Side-chain substitutions in a minibinder against an Oxalobacteraceae dehydrogenase

The target was a dehydrogenase from Oxalobacteraceae.

Target sequence: MNQAWLTLTSMDGRDIAAPTEAQLTAVLAELYAAPRKTRSKAEAKGNGAPAPAAEPASAALRFGYDDGLMYVIEVSRGGAIRFEEWSDRDCELALAPPRRMSADLTLAQQLWSLMARRQVSRIRELDWH

Starting binder sequence: HLSRGERRRLRRMLAAMLVETARAFEQVMDEYVRQGGTNPRLARMLRMHDRMMAELRRMIRAV

Co-folded model of the target and the binder:
Amino acid sequence: MNQAWLTLTSMDGRDIAAPTEAQLTAVLAELYAAPRKTRSKAEAKGNGAPAPAAEPASAALRFGYDDGLMYVIEVSRGGAIRFEEWSDRDCELALAPPRRMSADLTLAQQLWSLMARRQVSRIRELDWH
Amino acid sequence: HLSRGERRRLRRMLAAMLVETARAFEQVMDEYVRQGGTNPRLARMLRMHDRMMAELRRMIRAV
Repeated sequence: MNQAWLTLTSMDGRDIAAPTEAQLTAVLAELYAAPRKTRSKAEAKGNGAPAPAAEPASAALRFGYDDGLMYVIEVSRGGAIRFEEWSDRDCELALAPPRRMSADLTLAQQLWSLMARRQVSRIRELDWH
Repeated sequence: HLSRGERRRLRRMLAAMLVETARAFEQVMDEYVRQGGTNPRLARMLRMHDRMMAELRRMIRAV
């Protein structure tokens, strides 16, 4: 059987291979704890033209098999979640349109835990938009 | 040689087969894990589906 792999991309872009449950929990706790937007962004708007919005911090958990399928759950600050299904690690063919939901910390932890346990079908059964 | 329209139709058909095979693989994997990850018949089914998906990906790239 092909070996499964799991990779966490933290908010700073670093990849952690085979992350532990504690590492997953820590990244999610940090993501939900610190607000990214501040009143200084509102002050920057006073220059008369809207600045391009900074992309919110995010972290992604990727799960796949050697030479096989890859799944992604990205969690963004603010609780936006994106679920992607790919034919391969190079993302040559999307197996489904990306799905989205809004989730609190508890649900985000559940989603990443399900993915770490290879429960992709249960992830798919949730109420995605 | 296939026409441009025929290639597009073939690629779509192969992609649909790949999606269906991936769904079947996931169902077998769920059962395999639920049974403790040791059932040799389910392990064989997983290897067969994995091989099928690899072949489908290869064919899609060749179209």

Binding was judged from predicted interfaces, so structures and outcomes alike were computed, not measured.

The first variant carried R57S in binder helix 2, where Arg57 hydrogen-bonded to the backbone of target Asp67 and lay against target Ser87. It ranked worse than the start, which remained the working design. No reliable pose emerged, but serine was probably too short to reach the backbone that arginine had contacted.

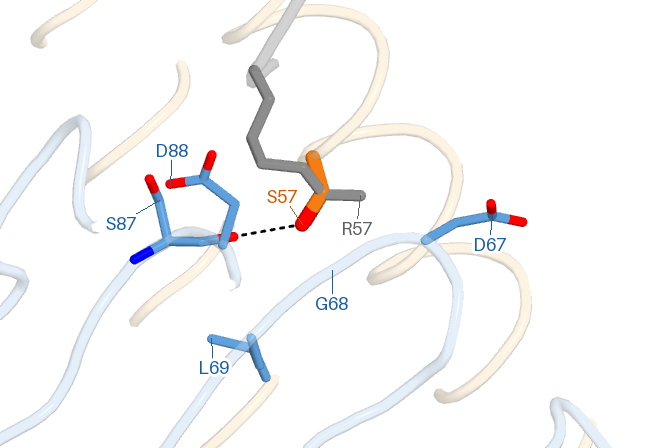
R57S near target Asp67, Ser87 and Asp88, with the old side chain in gray, the new one in orange and target residues in blue. Dashes in these pictures mark polar contacts in a single prediction; only those that persist from model to model count as bonds in the text.

D30A, in helix 1, replaced an aspartate that hydrogen-bonded to target Ser121. The substitution was predicted to weaken binding and was dropped. The binder could not be placed with confidence. Alanine has no polar side-chain group, which may have made it a poorer match for this polar patch.

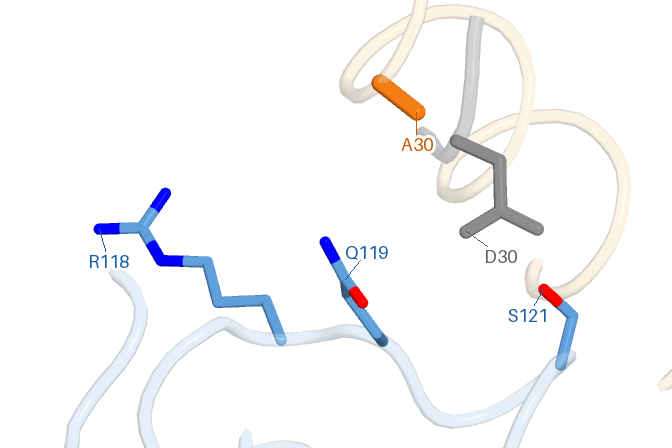
D30A beside target Arg118, Gln119 and Ser121.

Binder Phe25, also in helix 1, rested against target Tyr65, and F25V exchanged its ring for a small branched side chain. This was expected to hurt, so phenylalanine stayed. The variant's pose was uncertain, though valine would plausibly cover less of the tyrosine ring, and it is also less favorable in a helix.

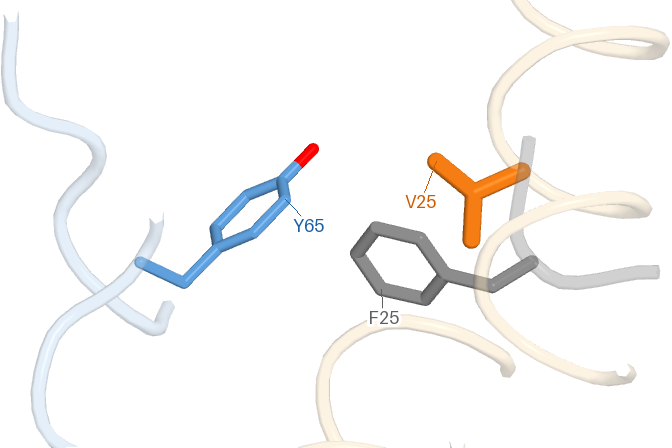
F25V and target Tyr65.

M53I changed the helix 2 methionine that touched target Leu69. It ranked far better and became the working design. Ile53 still met Leu69, while binder Met29 gained contact with target Arg118 and binder Asp50 lost its hydrogen bond to target Asn2. The stiffer, branched isoleucine may have fitted the leucine more snugly, although the contacts alone did not explain so large a gain.

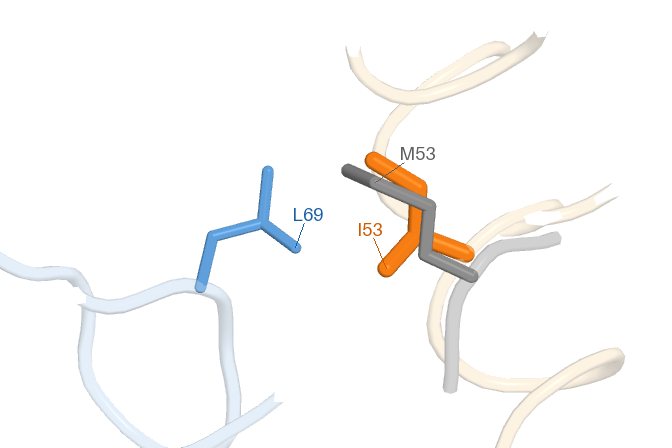
M53I next to target Leu69.

On that background, R57Y put an aromatic ring in place of the arginine, which bonded to the target's Asp67 backbone and lay along its Ser87 and Asp88. Binding was predicted to diminish sharply, and the variant was set aside. It gave no dependable pose. A rigid, neutral ring probably suited these acidic loops less well than a flexible, positively charged chain.

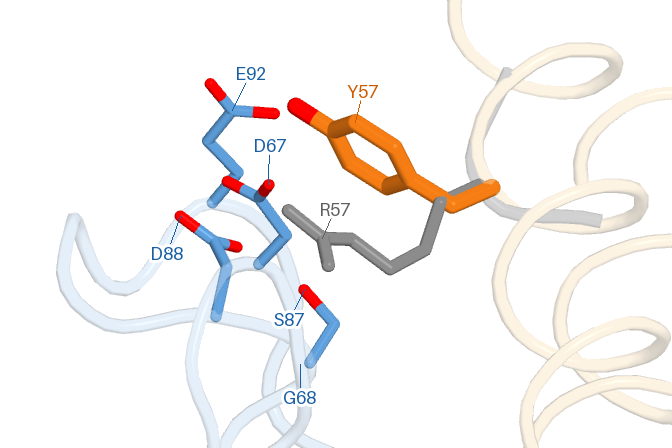
R57Y laid onto the earlier design's pose, near target Asp67, Ser87, Asp88 and Glu92.

D30W introduced tryptophan where Asp30, in the working design, only grazed target Gln119, Ser121 and Arg122. The variant ranked far worse and was not kept. Its placement was unresolved, but the large indole may have crowded a polar site that had accommodated a small residue.

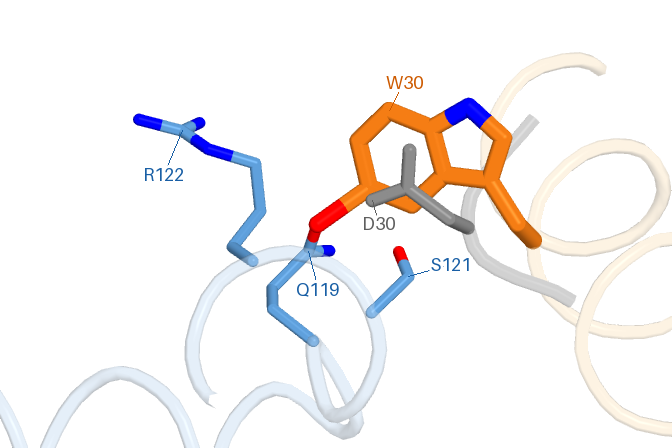
D30W with target Gln119, Ser121 and Arg122.

E26K reversed a charge in helix 1. Binder Glu26 hydrogen-bonded to target Tyr71, pressed against that ring and target Val120, and formed a salt bridge with target Arg124, while lying near the like-charged target Glu85. The substitution was expected to hurt badly, and glutamate was retained. No trustworthy pose was obtained. Lysine might have paired with Glu85, but losing the salt bridge and facing repulsion from Arg124 likely counted for more.

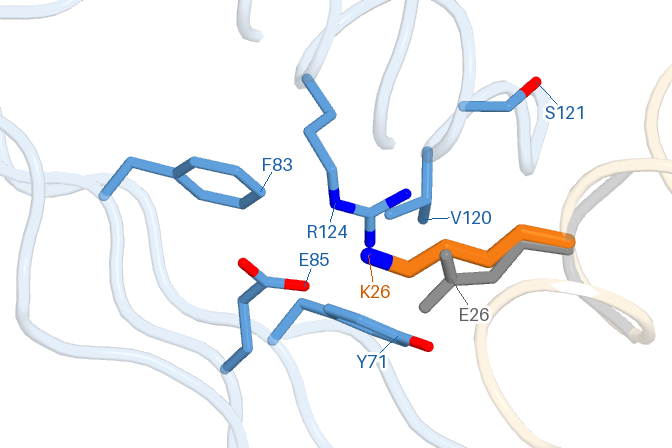
E26K laid onto the earlier design's pose, among target Tyr71, Glu85, Val120 and Arg124.

E26F replaced the same glutamate, with its links to target Tyr71 and Arg124, by an uncharged ring. It was predicted to weaken binding greatly and was discarded. The new contacts could not be assigned reliably. Phenylalanine can supply neither the hydrogen bond nor the salt bridge, which suggested that hydrophobic bulk was no substitute for them.

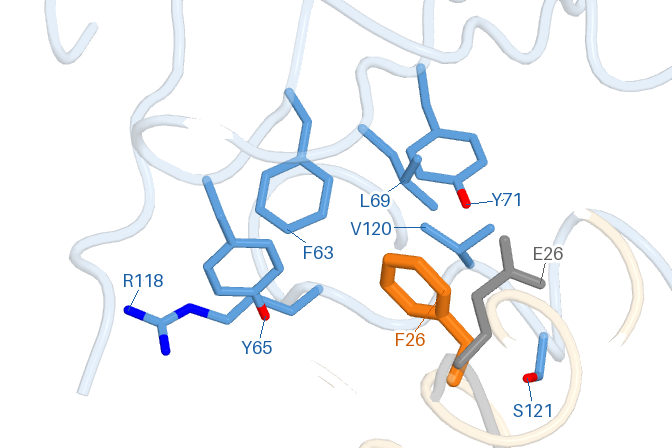
E26F among target Phe63, Tyr65, Tyr71 and Val120.

V33Y enlarged a helix 1 valine that made only glancing contact with target Arg117 and Gln119. The ranking was essentially unchanged, and the working design kept valine. Tyr33 reached target Ala4 and Arg118, binder Met29 picked up target Phe63, and binder Leu46 and Asp50 both met target Tyr65. Why these added contacts brought no predicted benefit was unclear.

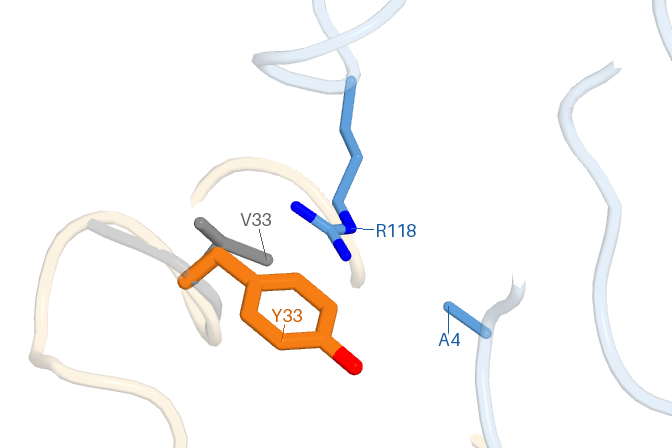
V33Y near target Ala4 and Arg118, with the old binder laid onto the new pose.

R57K kept the positive charge at the helix 2 site where arginine bonded to the target's Asp67 backbone and touched its Ser87 and Asp88. This substitution was predicted to boost binding and was carried forward alongside M53I. Lys57 hydrogen-bonded to the backbones of both Asp67 and Ser87, although binder Arg23 lost its salt bridge with target Glu85 in this model. Unlike serine or tyrosine, lysine combined reach, flexibility and charge, and its compact tip may have fitted between the two loops better than arginine's broad one.

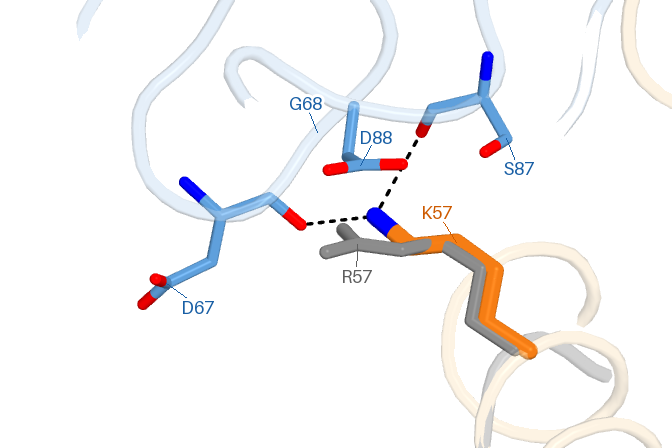
R57K with target Asp67, Gly68, Ser87 and Asp88.

G37E added a side chain in the loop between the binder's helices, where Gly37 had no consistent contact with the target. The variant ranked better, so Glu37 joined Ile53 and Lys57 in the working design. The glutamate formed a salt bridge with target Arg118. The gain probably came from extending the interface with a charge pair at a previously unused position.

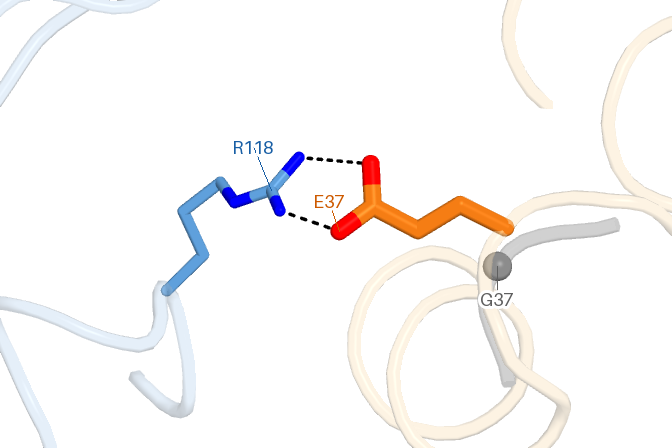
G37E and target Arg118.

E26H placed histidine in helix 1, where Glu26 still engaged target Tyr71, Val120 and Arg124. It was predicted to diminish binding substantially and was not adopted. His26 nestled among target Phe63, Tyr65, Tyr71 and Val120, without the hydrogen bond to Tyr71 or the salt bridge to Arg124. The backbone of binder Gln27 gained a hydrogen bond to target Ser121, and binder Arg34 was no longer close to the like-charged target Arg122. Neither change appeared to compensate. Together with the lysine and phenylalanine variants, this pointed to a need for the carboxylate.

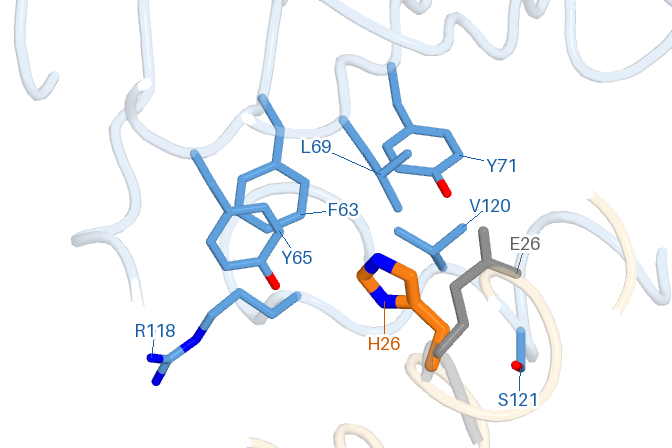
E26H surrounded by target Phe63, Tyr65, Tyr71 and Val120.

Earlier in helix 1, V19W substituted tryptophan for a valine that leaned on target Leu95. This ranked worse, leaving the working design as it was. Trp19 kept the Leu95 contact, but binder Glu26 now touched and hydrogen-bonded to target Tyr65, sat farther from target Glu85 and lost its salt bridge with target Arg124. The bulky ring may have shifted the helix enough to break a charge pair two turns away.

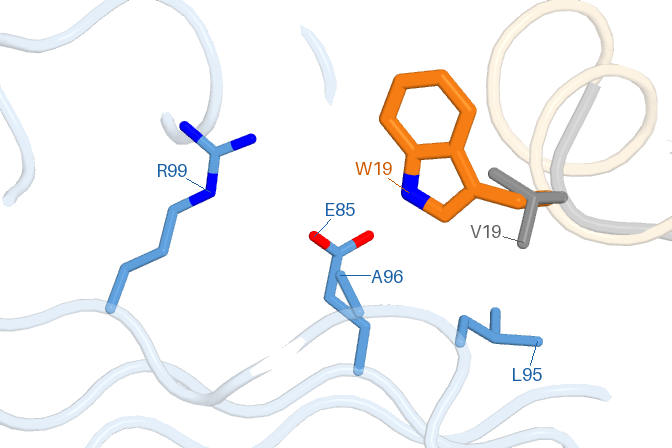
V19W near target Glu85, Leu95, Ala96 and Arg99.

M29Q put a polar side chain of similar length in place of Met29, which extended from helix 1 to target Met1, Tyr65 and Arg118. The change was expected to hurt severely, and methionine stayed. Gln29 hydrogen-bonded to Tyr65 and remained against Tyr65 and Arg118, but no longer touched Met1. The new bond probably could not repay the lost hydrophobic packing and the cost of drawing an amide out of water.

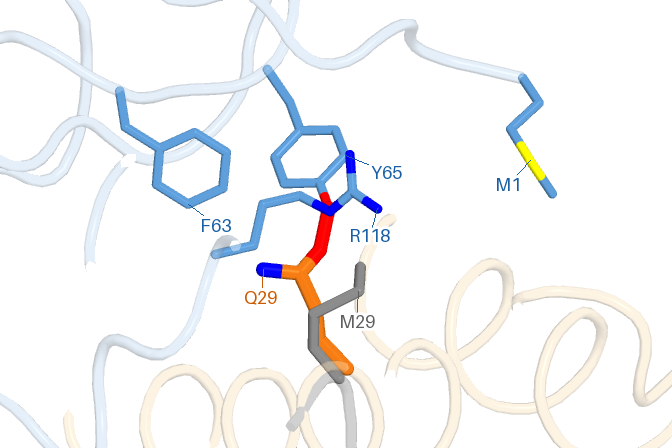
M29Q among target Met1, Phe63, Tyr65 and Arg118.

L18K brought a charge to the helix 1 position where leucine sat against target Leu95. The variant ranked far worse and went no further. Its binding mode was uncertain, but a charged side chain likely made a poor replacement in a hydrophobic contact between two leucines.

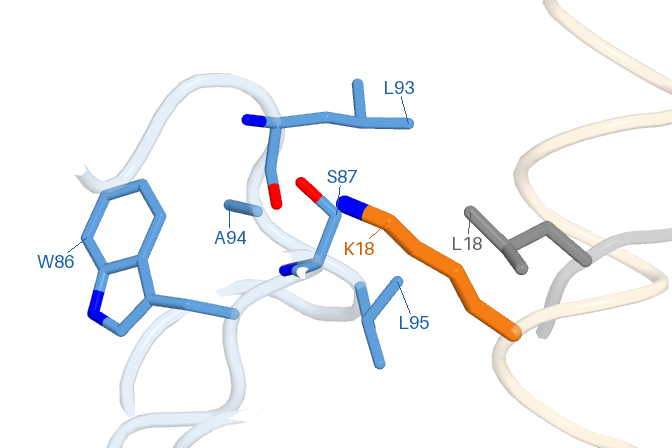
L18K laid onto the earlier design's pose, near target Trp86, Leu93 and Leu95.

D30N removed the charge of binder Asp30 while preserving its size. At this stage the aspartate hydrogen-bonded to target Ser121 and contacted target Arg122. Predicted binding stayed about the same, and aspartate was retained. Asn30 only brushed target Gln119, Ser121 and Arg122, and binder Arg34 no longer lay near Arg122. Set beside the alanine and tryptophan variants, this suggested that a small polar side chain mattered more than the charge or that particular hydrogen bond.

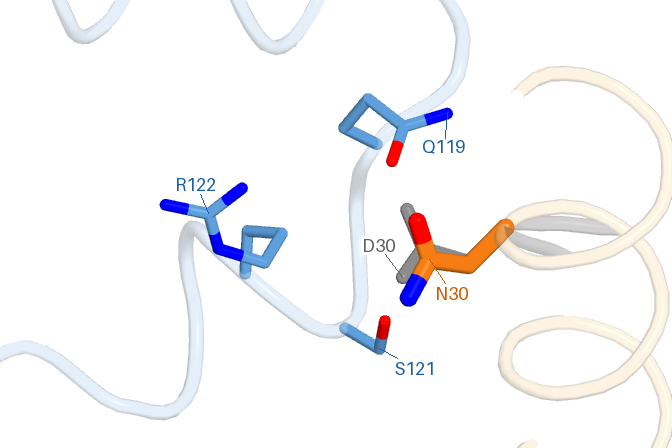
D30N beside target Gln119, Ser121 and Arg122.

The best design overall combined M53I, R57K and G37E. It ranked far better than the start, and its interface was predicted with confidence.

Final binder sequence: HLSRGERRRLRRMLAAMLVETARAFEQVMDEYVRQGETNPRLARMLRMHDRMIAELKRMIRAV

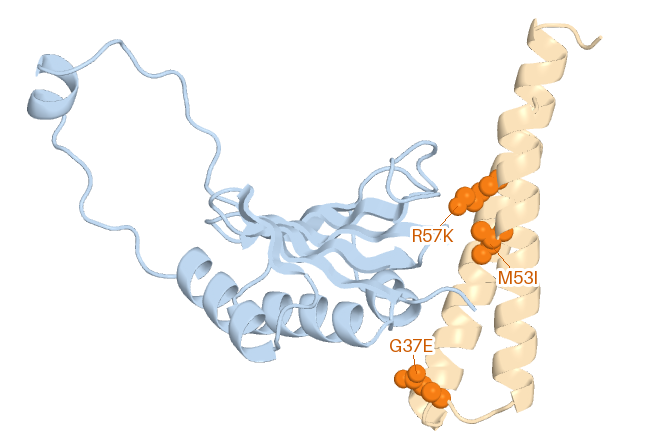
The whole final complex, with the target in pale blue, the binder in pale orange and the side chains that differ from the start as orange spheres.

Taken together, the predictions favored a binder whose helix 1 offered hydrophobic side chains on either side of a charged anchor. Binder Leu18 and Val19 covered target Leu95, while binder Phe25 and Met29 met target Met1 and Tyr65. Between them, position 26 was best served by glutamate, linked to target Tyr71 and Arg124, and position 30 accepted a small polar residue, either aspartate or asparagine. The salt bridge from binder Arg23 to target Glu85 was present again in the final model, though position 23 was never varied.

Beyond that helix, the predictions favored glutamate at loop position 37 opposite target Arg118, isoleucine at 53 against target Leu69, and a long, flexible, positive side chain at 57, preferably lysine, reaching the target backbone at Asp67 and Ser87. They disfavored charge at 18, a polar amide at 29, tryptophan at 19 or 30, truncation to valine at 25 or alanine at 30, serine or tyrosine at 57, and every replacement tried for Glu26.